# Stepwise editing of a nanobody against a Bacteroidota FabA/FabZ dehydratase

A phenylalanine that follows two prolines in a loop marks the site addressed here on the target, a beta-hydroxyacyl-(acyl-carrier-protein) dehydratase FabA/FabZ from Bacteroidota. The binder is a 116-residue nanobody. All structures and outcomes are computed predictions, not laboratory results.

Target sequence: MIVAKDAITDFIPHRPPFVMVDNLISATRERFESDFTVTSDNVLVRDGIFQETGLIEHIAQTCAASFGYLDRKAGSEPKIGFIGAVSKVLVTELPPVGGTIRTVVTPLHQLGNIYLVKGESSLDGRILLGCELKIVVSE

Starting nanobody: QLQLVESGGGLVQAGGSLRLSCTASGSIFLMGWFRQGPGKEREFVAVINWNSPNTYYVDSVKGRFTISRDNAKNTLYLQMNSLKSEDTAVYYCAAKALYAINYLYWGKGTRVTVSS

A model of the two together, with the target as the first chain:
Amino acid sequence: MIVAKDAITDFIPHRPPFVMVDNLISATRERFESDFTVTSDNVLVRDGIFQETGLIEHIAQTCAASFGYLDRKAGSEPKIGFIGAVSKVLVTELPPVGGTIRTVVTPLHQLGNIYLVKGESSLDGRILLGCELKIVVSE
Amino acid sequence: QLQLVESGGGLVQAGGSLRLSCTASGSIFLMGWFRQGPGKEREFVAVINWNSPNTYYVDSVKGRFTISRDNAKNTLYLQMNSLKSEDTAVYYCAAKALYAINYLYWGKGTRVTVSS
Repeated sequence: MIVAKDAITDFIPHRPPFVMVDNLISATRERFESDFTVTSDNVLVRDGIFQETGLIEHIAQTCAASFGYLDRKAGSEPKIGFIGAVSKVLVTELPPVGGTIRTVVTPLHQLGNIYLVKGESSLDGRILLGCELKIVVSE
Repeated sequence: QLQLVESGGGLVQAGGSLRLSCTASGSIFLMGWFRQGPGKEREFVAVINWNSPNTYYVDSVKGRFTISRDNAKNTLYLQMNSLKSEDTAVYYCAAKALYAINYLYWGKGTRVTVSS
């Protein structure tokens, strides 16, 4: 674990209750890992279930925290990123309140300031959602 | 690009009511209210999901404040009832757009003063 829950806002601009990532477990140029525990007071929970848009947001914030961590480690200025596209979304299960989601993001390709990443979230070894994000990083 | 414009702040006596508004110029995923009292850090007040009825409030305002939205007007509201002197603060509208991974949009704030 490289960034604990109580320090995550040092690496992303989000503030509770807008934060959808707890711990950054690892972040390298090849792989980001995070976790997130679903609480009953989360605004993206409906009928005790964390929604698809919540999982996509969680994956996006994993990327934001990882880019922020890597930028700081390299001594670089923080950069603003945004999603240019979400594709190849496959939802197999949605996690209940109390579930701790484990997420892996794999950067697949970079062309200039554009990153293609594959994100996958799981709960207890079961796949929840996979997708690809095209992330545009600007100054 | 999201722009947020708050309105509705003012001076009100304790026990009174005030309604804040925030109009957004773009697509919204989540919107909420934060406030910053004199000499204090900015704190969360309420949040609403833009596409479902889900809301959440800080305990100190629960039962007194109501967050709501009008999607046709792209406008967020905060109805503040039973106001107390400790509610005195600059109130900020905040929004998260789905497409921004590490950016949160903020309004310039609207001042609420509660007198005894």

Numbering is sequential along each chain and follows no antibody scheme. The phenylalanine, target F18, initially meets binder L30, F34, V47, K96 and L104.

## Step 1: Y99L and N102G

According to the prediction, Y99L with N102G makes the binder far worse at holding the target. In the starting design, binder Y99 forms a backbone hydrogen bond with target I83, while binder N102 rests against target P13, A64 and I80 and bonds to the backbone of K79 and G81. The variant cannot be placed reliably. Glycine lacks asparagine's amide and may loosen the loop, but neither edit is tested alone.

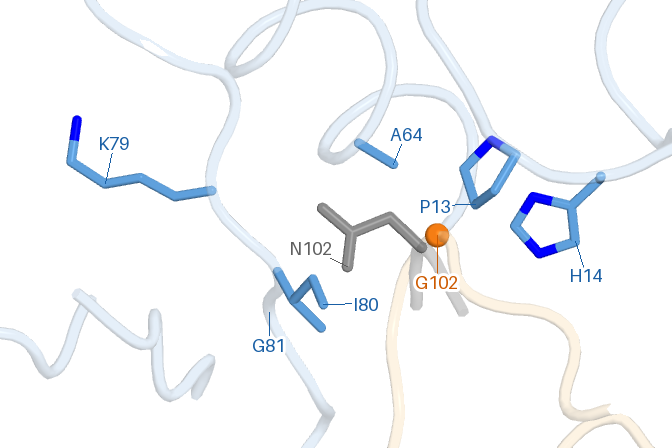
N102G near target P13, K79, I80 and G81, with the old side chain gray, the new one orange and target residues blue. Each close-up shows one of several predicted models, with close polar atoms joined by dashes; the text counts only contacts that most of the models share.

## Step 2: Y99I and Y103G

The computed change in binding for Y99I with Y103G is a large decrease. Binder Y99 originally pairs with the backbone of target I83, and binder Y103 leans on target I80. No dependable arrangement emerges afterward, so the contacts cannot apportion the loss. The starting design remains the current lead.

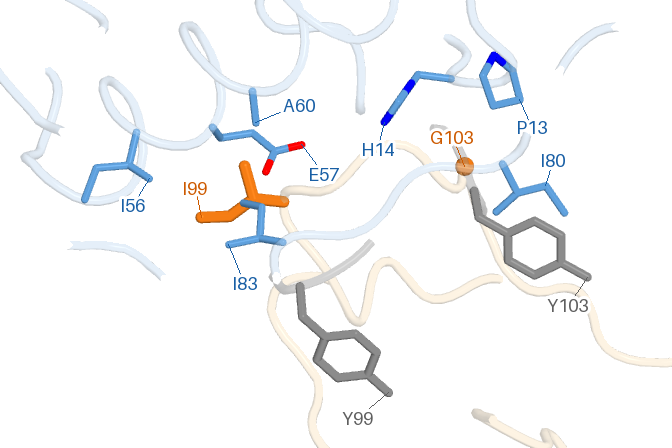
Y99I and Y103G, overlaid on the earlier pose, near target I80 and I83.

## Step 3: L30T

The L30T variant is predicted to bind far worse. Binder L30 lies against target F18 and V43, whereas the threonine variant has no settled placement. A shorter, polar side chain probably covers this hydrophobic patch poorly.

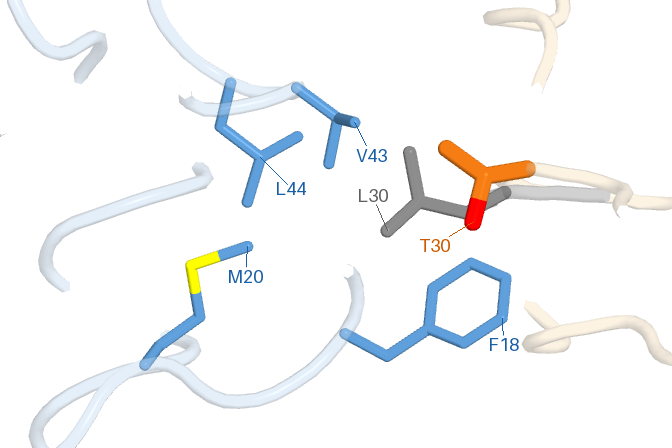
L30T beside target F18, M20, V43 and L44.

## Step 4: F29L

In silico, F29L looks like a large improvement, and it gives the new current lead. Binder F29 touches target L44, T53 and E57; leucine keeps L44 and E57. Binder L30 now reaches target L44, and binder K96 packs against its salt-bridge partner, target E57. Binder I101 loses its hydrogen bond to target H14 and its contact with A64. The smaller side chain may let its neighbors settle closer.

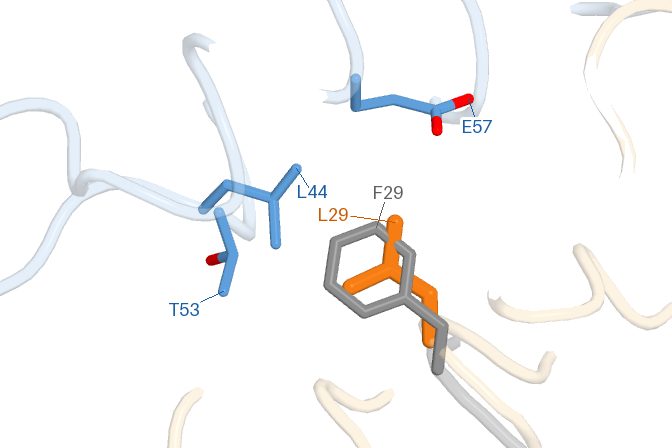
F29L beside target L44, T53 and E57.

## Step 5: M31F and V47F

With M31F and V47F, the binder is expected to bind much less tightly. In the current lead, binder M31 only grazes target F18, while binder V47 fits against target P17, F18 and V43. The variant yields no trustworthy complex, perhaps because one or both rings crowd this region.

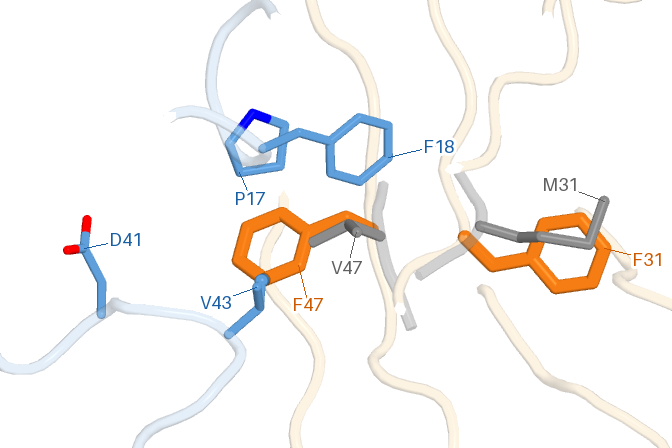
V47F and M31F near target P17, F18, D41 and V43.

## Step 6: L29M

The prediction has L29M making the binder worse at holding the target. Methionine keeps the contact with target E57 but loses L44, although binder I101 gains target F82. Branched leucine seems to fit better against target L44, and it stays.

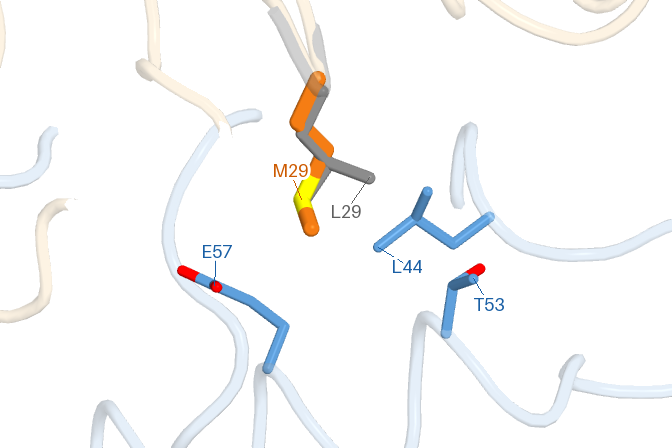
L29M beside target L44, T53 and E57.

## Step 7: N54M and Y99L

Computed binding increases with N54M and Y99L, and both enter the current lead. Binder residue 54 gives up hydrogen bonds to the backbone of target V43 and V45 but still packs against V43, a suitably nonpolar partner for methionine. Binder L99 retains tyrosine's backbone bond and packing with target I83. Elsewhere, binder P53 meets target R46, and binder I101 regains its bond to target H14. Neither edit can be credited alone, but the tolerance of L99 points to N102G as the likelier liability in step 1.

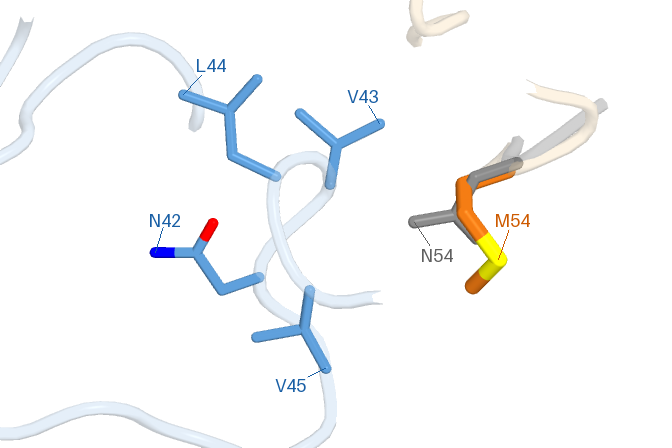
N54M beside target N42, V43, L44 and V45.

## Step 8: G32Y and A100W

The variant carrying G32Y and A100W is modelled as binding far worse. Beforehand, binder G32 scarcely reaches target F18 and binder A100 sits against target F82; afterward, the placement is uncertain. Either position may lack room for a large ring.

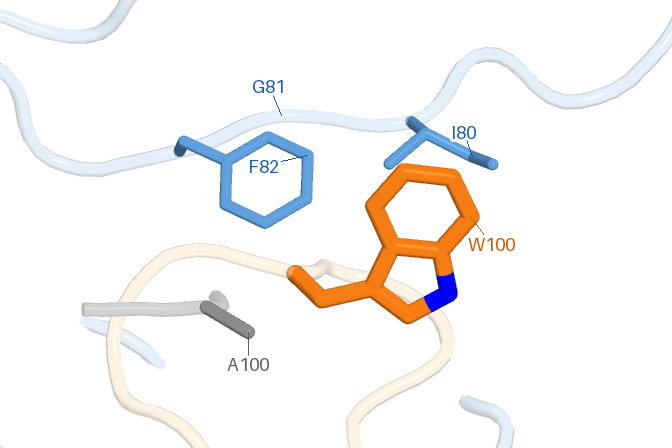
A100W, overlaid on the earlier pose, near target I80, G81 and F82.

## Step 9: L99G

Assessed computationally, L99G looks like a setback. Glycine preserves the backbone hydrogen bond with target I83 but loses the packing against it. A side chain here appears useful, whether by covering that residue or by restraining the binder's loop.

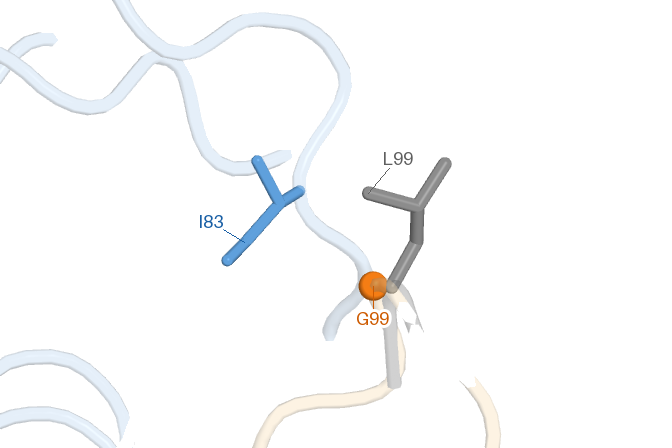
L99G beside target I83.

## Step 10: M31D and Y103R

With M31D and Y103R, much weaker binding is expected. Binder M31 skims target F18 and binder Y103 contacts target I80, but the variant finds no reliable position. Both edits introduce charge near nonpolar target residues, and either could be responsible.

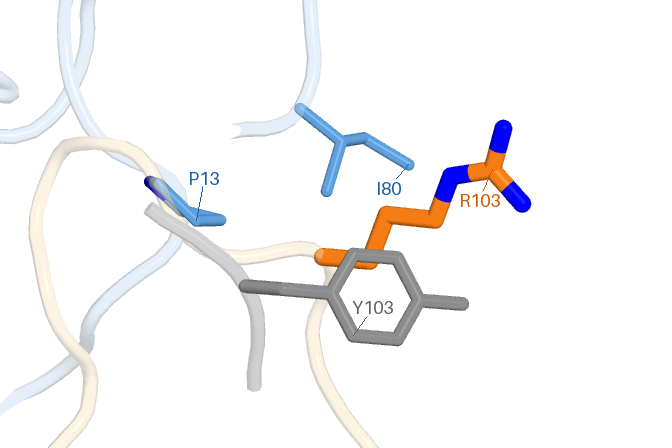
Y103R, overlaid on the earlier pose, near target P13 and I80.

## Step 11: L99Y and I101L

According to the prediction, L99Y with I101L improves the binder's hold, and both are carried forward. The restored tyrosine keeps the same contacts with target I83. Binder L101, like isoleucine, nestles among target A60, F67, G81, F82, I83 and I135 and pairs with the G81 backbone. It adds target A64 and loses the bond to H14. Leucine's shape may suit this hydrophobic pocket better, though its effect is not isolated.

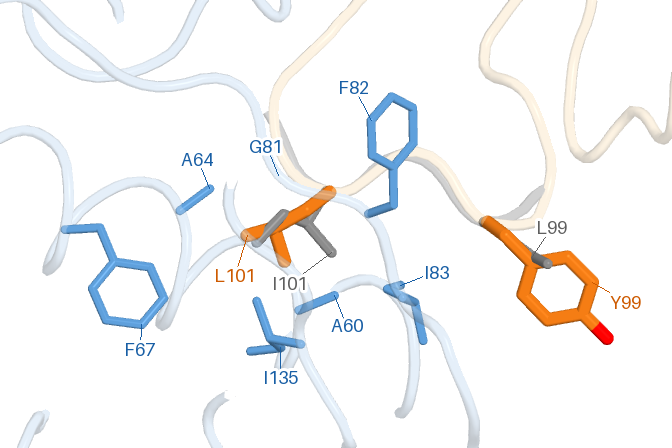
I101L and L99Y with target A60, A64, F67, G81, F82, I83 and I135.

## Step 12: L29R

The computed effect of L29R is a large decrease in binding. Leucine contacts target L44 and E57, whereas the arginine variant cannot be positioned with confidence. Despite the nearby glutamate, a long, charged side chain seems unsuitable, possibly because binder K96 already pairs with that acid.

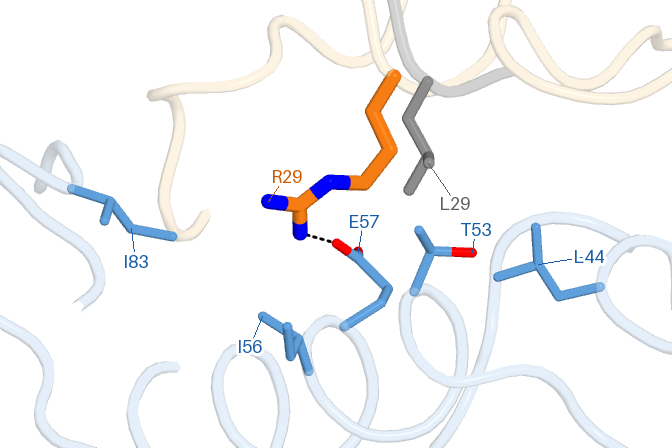
L29R near target L44, T53, I56, E57 and I83.

## Step 13: N49F and A94L

The variant with N49F and A94L is predicted to bind far worse. Binder N49 hydrogen-bonds to the backbone of target V43, and binder A94 lies at the fringe of target F18. No convincing complex forms after the edits. Phenylalanine cannot supply that side-chain bond, and leucine may add too much bulk.

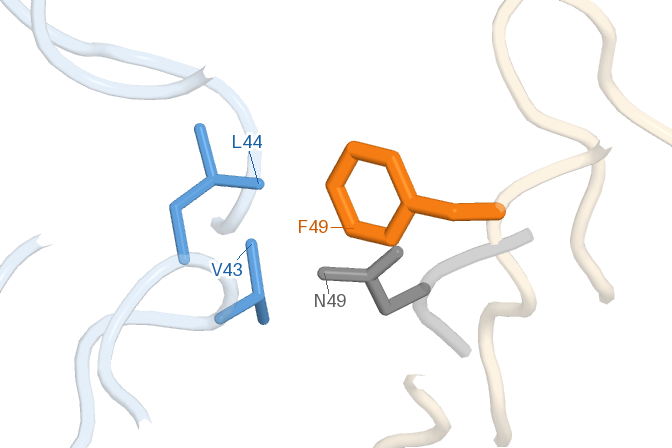
N49F beside target V43 and L44.

## Step 14: L29F

In silico, the reversion L29F looks like a downgrade. Phenylalanine recovers target T53 alongside L44 and E57, but binder K96 loses its packing against target E57. This mirrors step 4 and suggests that the ring's extra contact comes at a neighbor's expense.

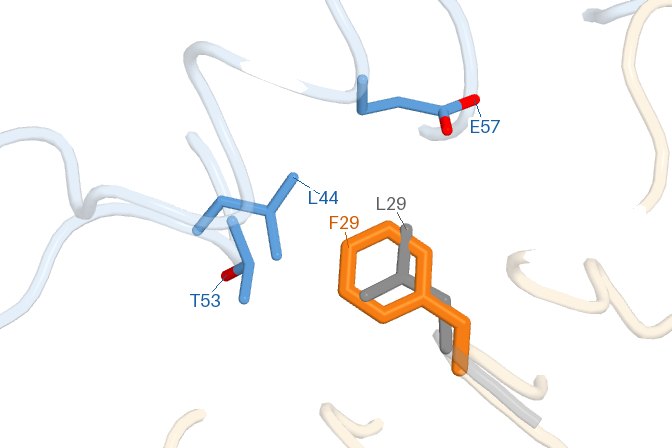
L29F beside target L44, T53 and E57.

## Step 15: L98F

With L98F, the binder is expected to bind about as tightly as before. Both side chains merely brush target I83, consistent with a peripheral position. The current lead keeps L98.

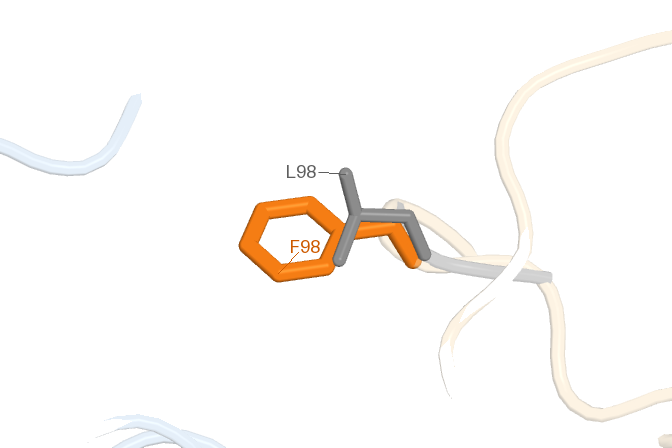
L98F, with no target residue close enough to be drawn.

## Step 16: Y103A

By prediction, Y103A makes the binder better at holding the target, and it is retained. Alanine gives up tyrosine's packing against target I80 and only lightly touches P13 and H14, while binder L104 gains contact with target H14. Removing the ring may let the loop seat better. The losses with glycine and arginine here each involve a second edit, so they do not show that tyrosine is needed.

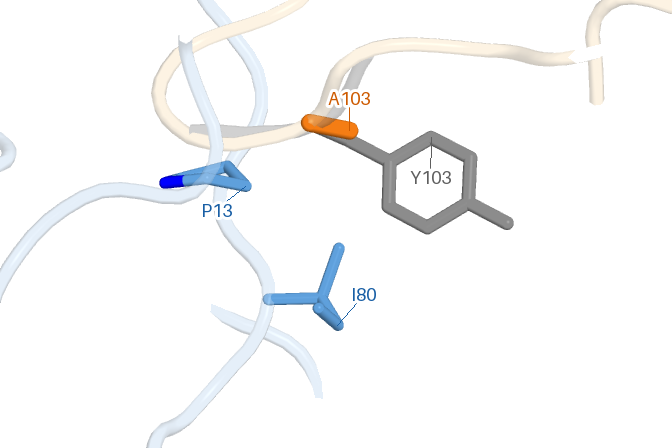
Y103A near target P13 and I80.

## F29L, N54M, I101L and Y103A combined

The best design overall carries these four edits, with Y99 restored. It has a confidently modelled interface and is predicted to bind far better than the starting nanobody.

Final sequence: QLQLVESGGGLVQAGGSLRLSCTASGSILLMGWFRQGPGKEREFVAVINWNSPMTYYVDSVKGRFTISRDNAKNTLYLQMNSLKSEDTAVYYCAAKALYALNALYWGKGTRVTVSS

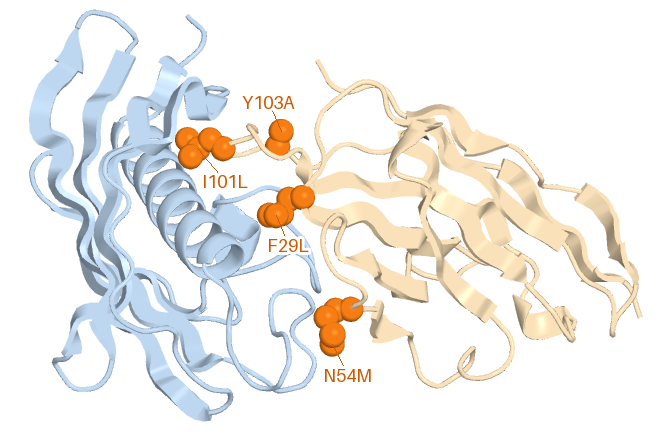
The whole final complex, with the target pale blue, the binder pale orange and side chains that differ from the start as orange spheres.

The predictions favor close hydrophobic packing around target P17, F18 and V43, supplied by binder L30, F34, F44, V47, A94 and L104, with M54 also against target V43. At binder position 29, leucine outperforms phenylalanine, methionine and arginine beside target L44 and E57. An aliphatic residue at binder position 101 fills the pocket lined by target A60, F67 and I135. Binder position 99 prefers a substantial side chain to glycine, whereas alanine suffices at 103.

The favored design also keeps its polar anchors: the salt bridge from binder K96 to target E57, hydrogen bonds from binder N49, Y56 and N102 to the target backbone, and backbone pairing of binder Y99 and L101 with target I83 and G81.

The predictions disfavor arginine at binder position 29 and threonine at 30. On the weaker evidence of paired edits, they also discourage added bulk or charge around target F18, a large ring at binder position 100, and removal of the binder's N49 or N102 amide.